# Interface Mutations in a Minibinder Against 5-Formyltetrahydrofolate Cyclo-ligase

The target was 5-formyltetrahydrofolate cyclo-ligase from Bacillaceae.

Target sequence: MDSKETLRNKMKKKLSSLSLEEKIEIEKTLYNHLFSSTNWKQADVIATTISKGIEWDTGPIIENAWKQGKQIALPKCYPEKADLKFYTFESYEQLETVYYGLLEPAPDKTVLITPEQIDLVLVPGLVFDQKRFRVGHGGGYYDRFLAHYTGDTMSLASVNQIIDTIPVESFDIPVDQLITNDQKKPSL

Starting binder sequence: DRRFVPEIARKLSARYAVTLAKIPSDNPNSDRYRLTYLGQEHDFYASEFDTPDDFAEYIALLAR

Structure prediction before any mutation:
Amino acid sequence: MDSKETLRNKMKKKLSSLSLEEKIEIEKTLYNHLFSSTNWKQADVIATTISKGIEWDTGPIIENAWKQGKQIALPKCYPEKADLKFYTFESYEQLETVYYGLLEPAPDKTVLITPEQIDLVLVPGLVFDQKRFRVGHGGGYYDRFLAHYTGDTMSLASVNQIIDTIPVESFDIPVDQLITNDQKKPSL
Amino acid sequence: DRRFVPEIARKLSARYAVTLAKIPSDNPNSDRYRLTYLGQEHDFYASEFDTPDDFAEYIALLAR
């Protein structure tokens, strides 16, 4: 069984090799399946991210949420206690640049949202398994957050990101649902 | 050589609580580093990052 670090490196290479056309085609299917899901339709407050690099683009997800009158919450990490806190996101003017173009919600322009106020968390990940465990980028913030979050969770995963089994630690928490680009099995 | 790696790690250390140590490299064309983050170690060759932005993004992705 490959280590988490080996899985990350292999998947980063695979995802970075996608052509723009391939990435757009996968994203269109992921969005259609996400927006058709019951938990998306029923959610009023959705936590997501501003996507970076090889990640699936979250811009269209945020725009769809706003058009439907849903609230978006974005995370900010607090390393002292290894904590993620989520803040309202109503406009791109509420972001601040941290360093090297990295964007985070500006606390003085946003409102803190408690975990209990979030109906659905879209959890980022690189590799997933058939039991919906994930390998993320390595920091573990989402697993710590998910230990005390009781609402719904989803991840977007292309079929190429799903393997049989990943190495799972005792503190790893699976997501409730994977939204996939498989036409026959749109979710797992 | 990727001299931006230790520079960026130093600048981002307070915000993201990362530390960086240079470690022995078996690649004569690249320095090797150990990044420590929340008690976990991540070893890499500096040559894995083409630009300063690539490395800063790597650190930010660790932080979520």
């Amino acid at each position: 069984m490959d280590s988490k670090e080996t899985l990350r490196n292999k998947m980063k290479k695979k995802l970075s090799s996608l052509s723009l056309e391939e990435k757009i085609e996968i994203e269109k299917t992921l969005y259609n399946h996400l927006f058709s899901s019951t938990n998306w339709k029923q959610a009023d407050v959705i936590a997501t991210t501003i996507s970076k690099g090889i990640e699936w683009d979250t811009g269209p997800i945020i725009e769809n949420a706003w058009k439907q009158g849903k609230q978006i919450a974005l995370p900010k990490c607090y390393p002292e206690k290894a904590d993620l806190k989520f803040y309202t996101f109503e406009s791109y003017e509420q972001l601040e640049t941290v360093y090297y173009g990295l964007l985070e919600p500006a606390p003085d322009k946003t409102v803190l949202i408690t975990p209990e106020q979030i109906d659905l968390v879209l959890v980022p990940g690189l590799v997933f398994d058939q039991k919906r465990f994930r390998v993320g980028h390595g920091g573990g913030y989402y697993d710590r957050f998910l230990a005390h979050y009781t609402g719904d969770t989803m991840s977007l995963a292309s079929v190429n990101q799903i393997i049989d089994t990943i190495p799972v630690e005792s503190f790893d928490i699976p997501v409730d649902q994977l939204i996939t680009n498989d036409q026959k099995k749109p979710s797992l | 050589d990727r001299r931006f790696v230790p520079e960026i790690a130093r600048k981002l250390s307070a915000r993201y609580a990362v530390t960086l140590a240079k470690i022995p490299s078996d690649n004569p064309n690249s320095d090797r580093y150990r990044l420590t983050y929340l008690g976990q170690e991540h070893d890499f060759y500096a040559s894995e990052f083409d630009t300063p932005d690539d490395f800063a993004e790597y650190i930010a992705l660790l932080a979520r």

All structures and binding outcomes described here were predicted computationally, and none was measured.

## The second helix and the C-terminus

With L62Y, the binder was predicted to hold the target far more weakly. In the starting design, which served as the baseline, L62 of the second helix lay against target G138 and shared a backbone hydrogen bond with target G139. The variant could not be placed reliably on the target, suggesting that a tyrosine ring did not fit so close to this glycine-rich loop.

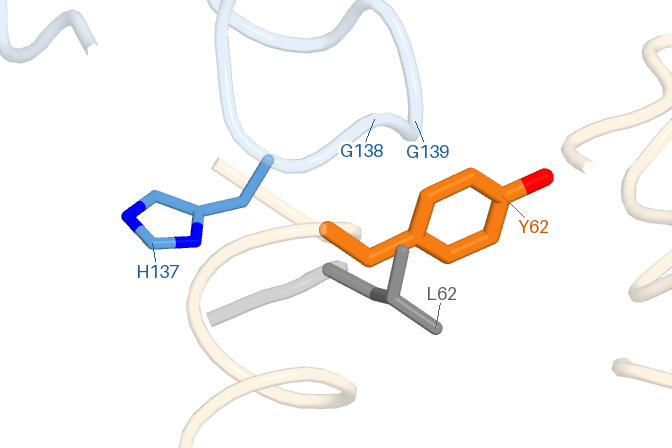
L62Y beside target H137, G138 and G139, with the old side chain gray, the new one orange and target residues blue. In every panel, a dashed line is a polar contact in that particular model; the discussion ignores those that don't recur across predictions.

Together, K11T and L61I severely compromised predicted affinity. Binder K11, in the first helix, had hydrogen-bonded to target Y99, while binder L61 had rested against target K52 and H137. No dependable complex emerged. Both replacements branch near the backbone, which helices tend to disfavor, but their effects could not be separated.

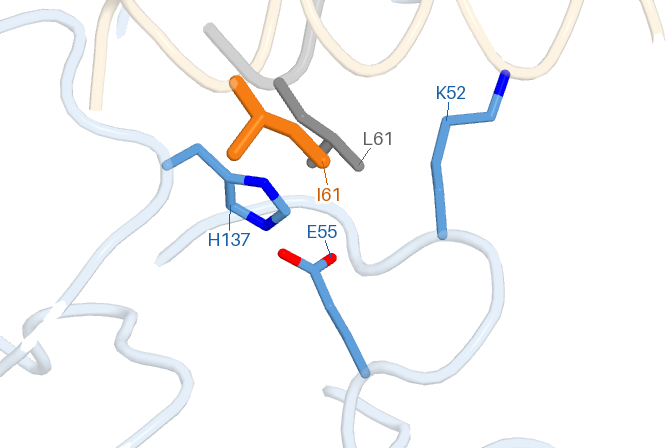
L61I with target K52, E55 and H137.

For modelled binding, L61S with A63L was very harmful. In the baseline, L61 met target K52 and H137, and the small A63 touched target C77. Serine may have removed useful packing, or leucine may have crowded the helix end, although the variant's position was too uncertain to tell.

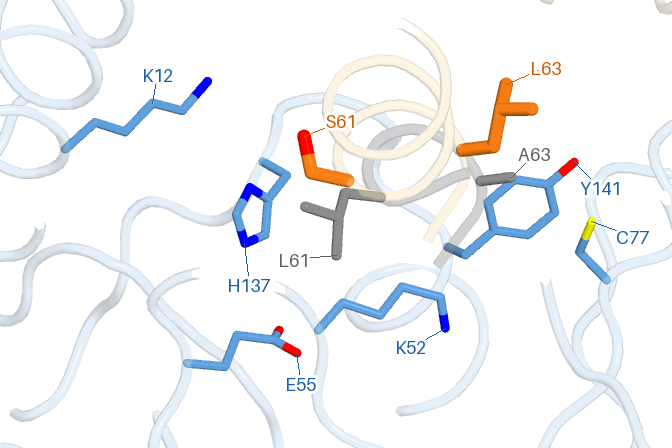
A63L and L61S laid onto the baseline pose, near target K52, C77, H137 and Y141.

With I8V and R64H adopted, the target was expected to be held more tightly. Binder V8 preserved the first helix's contact with target Y100. At the binder's C-terminus, R64 had hydrogen-bonded to target T49 and formed a salt bridge with target E55, but lay near the positive charge of target K52. H64 instead nestled among target T49, K52, E55, P124 and H137, hydrogen-bonding to E55. A largely neutral ring plausibly eased the repulsion, though neither mutation was tested alone. This variant became the baseline.

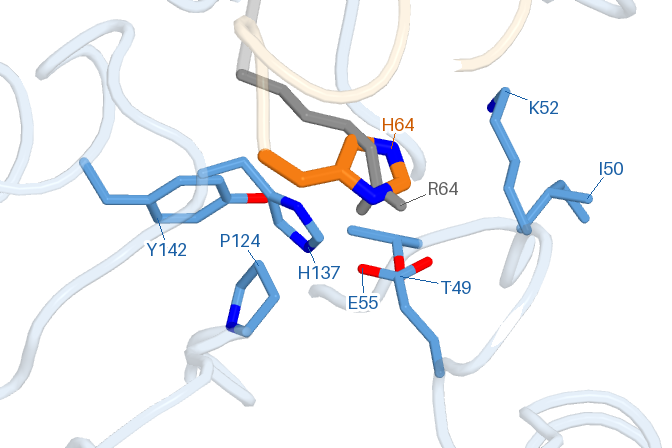
R64H among target T49, K52, E55, P124 and H137.

## The helical faces and the neighbouring loop

The R15V mutation sharply reduced computed affinity. From the binder's first helix, R15 had formed a salt bridge with target E104 and a hydrogen bond to the backbone of target C77, despite lying near target K76. Valine could supply neither, and no clear binding mode remained, so this baseline apparently depended on those polar contacts.

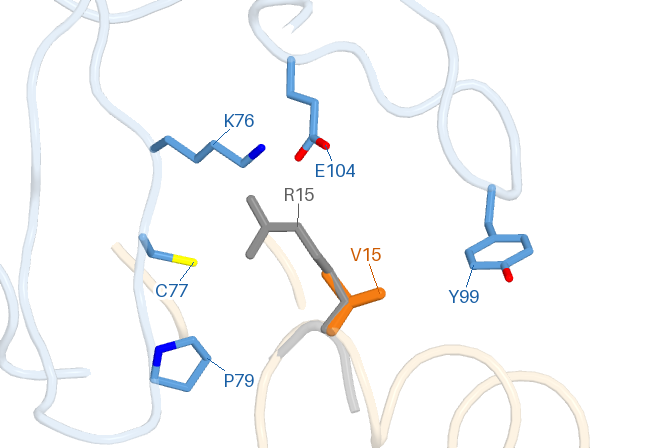
R15V laid onto the baseline pose, with target K76, C77, Y99 and E104.

Combining L12V and A60L was highly detrimental to predicted binding. Binder L12 had contacted target Y99 and L102, and binder A60 had fitted against target K52 and L102. Shortening one side chain could have opened a gap while enlarging the other caused a clash, but there was no trustworthy complex to confirm either.

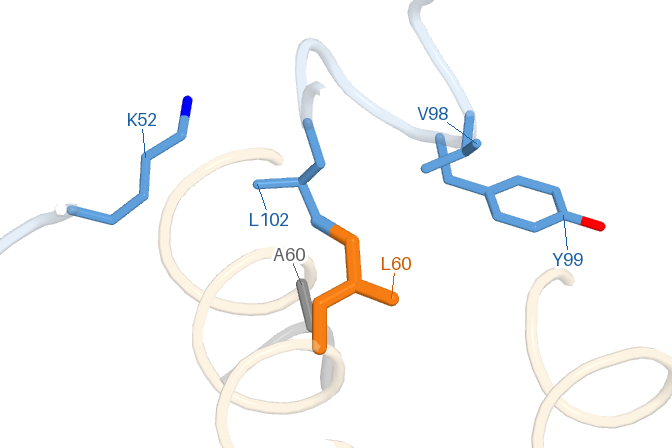
A60L near target K52, V98, Y99 and L102.

A binder carrying L38E and H42D was expected to hold the target about as tightly as the baseline. Its loop residue 38 exchanged packing against target A82 and Y141 for a salt bridge with target R144. On the binder's third strand, residue 42 lost its contact with target G138 and brought a negative charge near target E5, while binder Q40 gained hydrogen bonds to target R8 and the G138 backbone. Gains and losses seemed to cancel, and the pair was not retained.

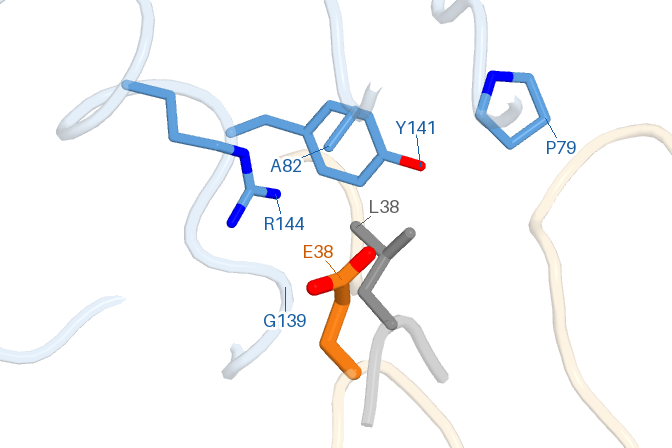
L38E with target A82, Y141 and R144.

The R15L and L62K mutations greatly compromised modelled affinity. Leucine could not reproduce the bonds from binder R15 to target E104 and C77, and lysine put a charge where binder L62 had met target G138. Either change might explain why the variant found no convincing placement.

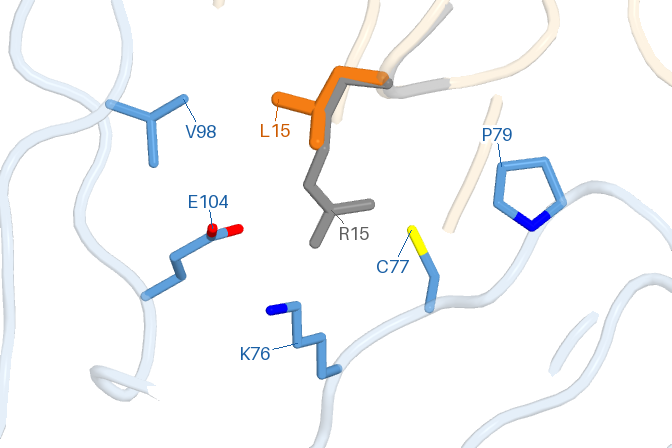
R15L laid onto the baseline pose, beside target K76, C77, V98 and E104.

For predicted binding, A56M alone was very harmful. Binder A56, in the second helix, had sat directly against target Y100. With methionine the complex was no longer well defined, implying that there was little room for more than a methyl group.

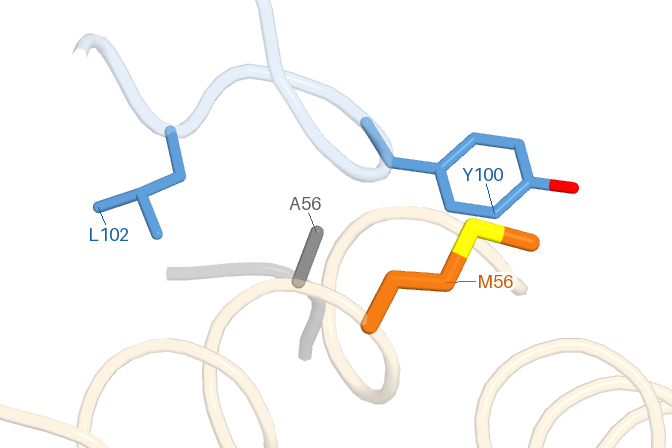
A56M beside target Y100 and L102.

With V8A and L61Y, the modelled hold on the target was far weaker. Binder V8 had touched target Y100, and binder L61 had lain among target K52, E55 and H137. Alanine offered less surface and tyrosine demanded more space, but the uncertain structure left the cause open.

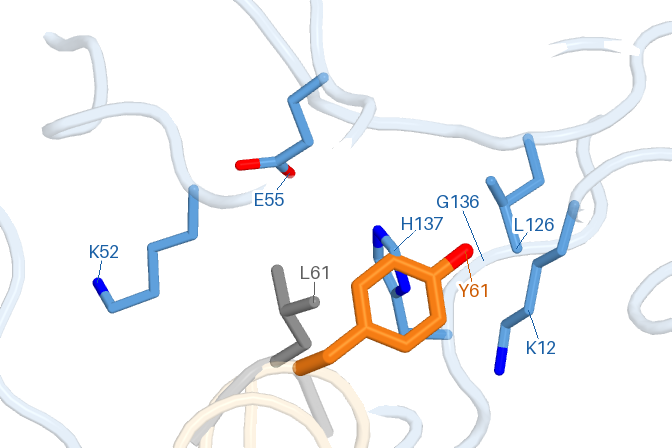
L61Y laid onto the baseline pose, among target K12, K52, E55 and H137.

## The terminal residue and the first helix

The K11A and H64R mutations together left predicted affinity about the same. Binder K11 had leaned on target Y99 and Y100, which alanine only grazed. The restored binder R64 regained its salt bridge with target E55 and hydrogen-bonded to the backbone of target I50, but again approached target K52. The long side chain at binder position 11 thus seemed dispensable in this pairing. The baseline was kept.

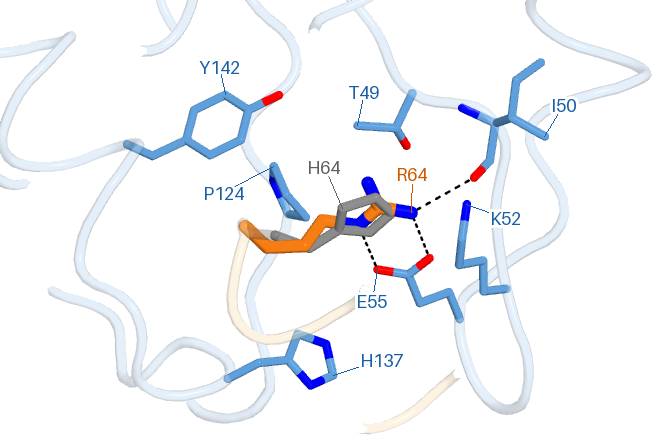
H64R among target T49, I50, K52 and E55.

Pairing A14G with H64R was harmful to computed binding. Binder A14 had made no consistent target contact, whereas H64 had hydrogen-bonded to target E55, and the variant's own contacts could not be assigned reliably. Because H64R had been tolerated alongside K11A, glycine may have destabilized the first helix, although A14G was not examined alone.

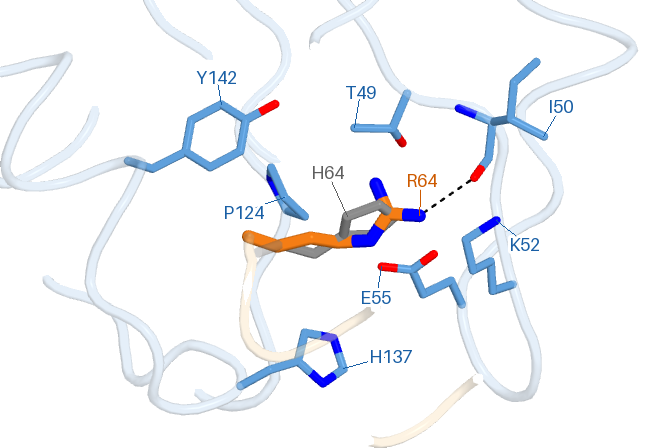
H64R with target K52, E55, P124 and H137.

## The strands and the adjoining helices

With Y37M, the target was predicted to be held far more tightly. On the binder's second strand, Y37 had contacted target G139 and Y141 and hydrogen-bonded to the latter. Methionine kept both contacts without that bond. Meanwhile, binder Y16 gained a backbone hydrogen bond to target Y141 and binder L38 reached target G140, though binder R15 lost its bond to target C77. The slimmer, flexible side chain probably let neighbouring residues settle more favorably. This variant became the baseline.

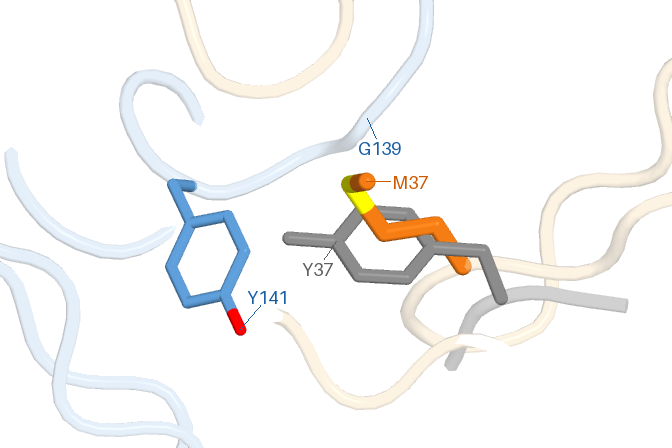
Y37M against target G139 and Y141.

The D53V and H64Y mutations spared modelled affinity without improving it. In the binder's second helix, D53 had rested on target Y100, which valine scarcely reached. Binder Y64 left the histidine's site around target T49 and E55 for one lined by target P75, K76 and L84, where it hydrogen-bonded to target E104 and the C77 backbone. The new contacts may have offset those surrendered, and neither mutation was carried forward.

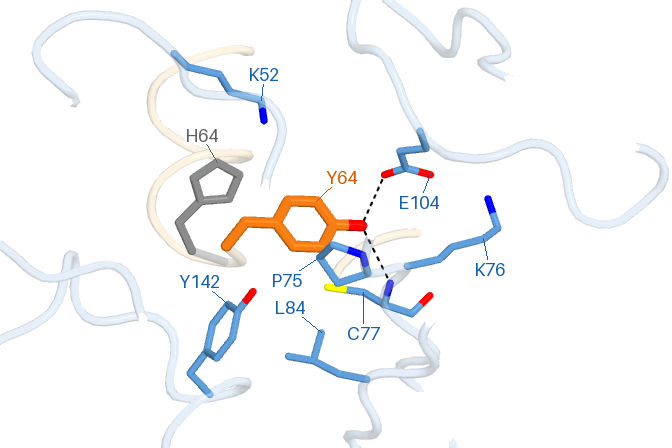
H64Y with target P75, K76, C77, L84 and E104.

For expected binding, D53F with L61K was severely damaging. Binder D53 had adjoined target Y100, and binder L61 had contacted target E55 and H137. No credible arrangement was obtained. Lysine may have been repelled by target K52, or phenylalanine may have crowded target Y100.

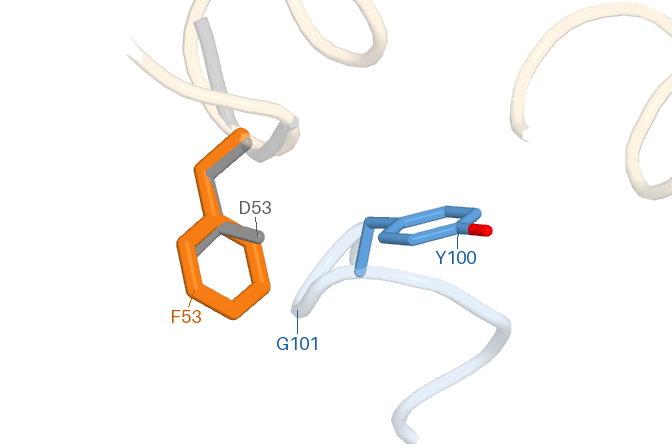
D53F laid onto the baseline pose, next to target Y100 and G101.

Introducing Q40T and A60D greatly loosened the predicted hold on the target. Binder residue 40, on the third strand, remained only marginally in touch with target G138. Binder D60 kept the alanine's contacts with target K52 and L102 and added a salt bridge to K52, yet binder H64 lost its contacts with target T49 and K52 and its hydrogen bond to target E55. The ion pair may not have repaid the cost of confining a charge and disturbing the C-terminus.

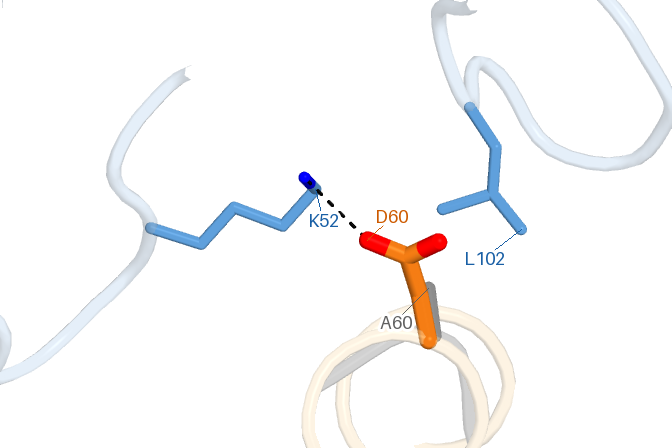
A60D beside target K52 and L102.

Together, R15V and Q40N boosted predicted affinity. Binder V15 gave up the salt bridge with target E104, but escaped the like charge of target K76 and lay against target V98 and Y99. Where binder Q40 had merely brushed the glycine-rich loop, the shorter N40 hydrogen-bonded to the backbone of target G139. Since R15V alone had been very harmful in an earlier baseline, its acceptance here presumably depended on N40, M37 or both. Both mutations were retained.

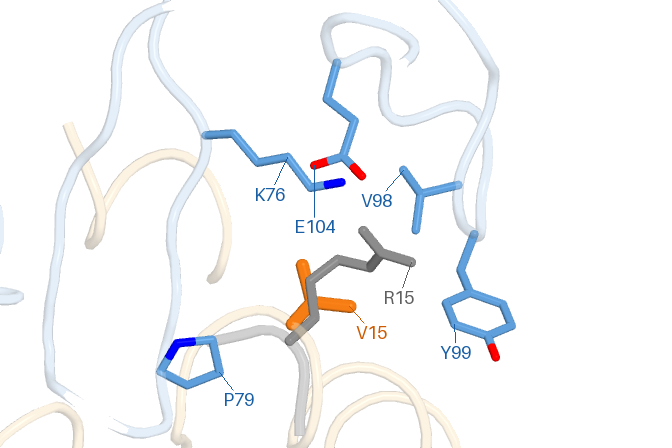
R15V with target K76, V98, Y99 and E104.

## The interface as a whole

The best design carried I8V, R15V, Y37M, Q40N and R64H. It ranked far above the starting design in predicted binding, and its interface was modelled with confidence.

Final binder sequence: DRRFVPEVARKLSAVYAVTLAKIPSDNPNSDRYRLTMLGNEHDFYASEFDTPDDFAEYIALLAH

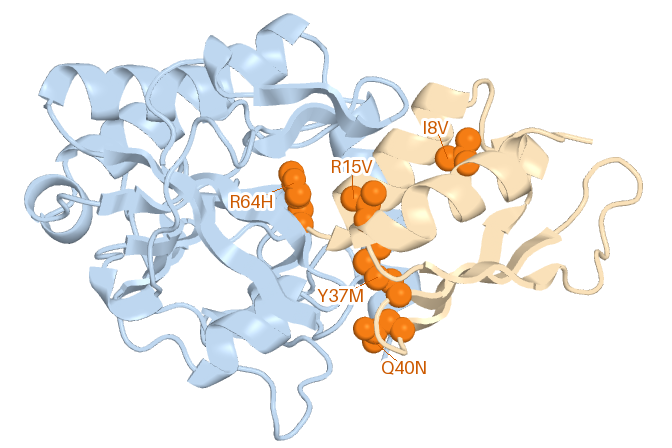
The final complex, with the target pale blue, the binder pale orange and side chains that differ from the start as orange spheres.

The predictions favored a closely fitted, largely nonpolar face against target V98, Y99, Y100 and L102, supplied by binder V8, L12 and V15 and by alanines at 56 and 60. They also favored leucines at binder positions 61 and 62, beside target K52, H137 and G138. Every variant that replaced one of these alanines or either of these two leucines fared far worse, although only A56M and L62Y were isolated. Added bulk or charge along this face of the second helix was therefore the main thing to avoid, with glycine in the first helix a more tentative concern.

Against target G139 and Y141, the clearest predicted preference was for methionine over tyrosine at binder position 37. In that setting, a backbone-binding asparagine at 40 paired well with valine at 15, whereas removing R15 without those two residues was strongly disfavored. Binder positions 11, 38, 42, 53 and 64 each tolerated change in some pairing, with histidine at 64 suiting the mixed charges of target K52 and E55. Overall, the predictions favored snug packing and hydrogen bonds along the target's glycine-rich loop over additional salt bridges.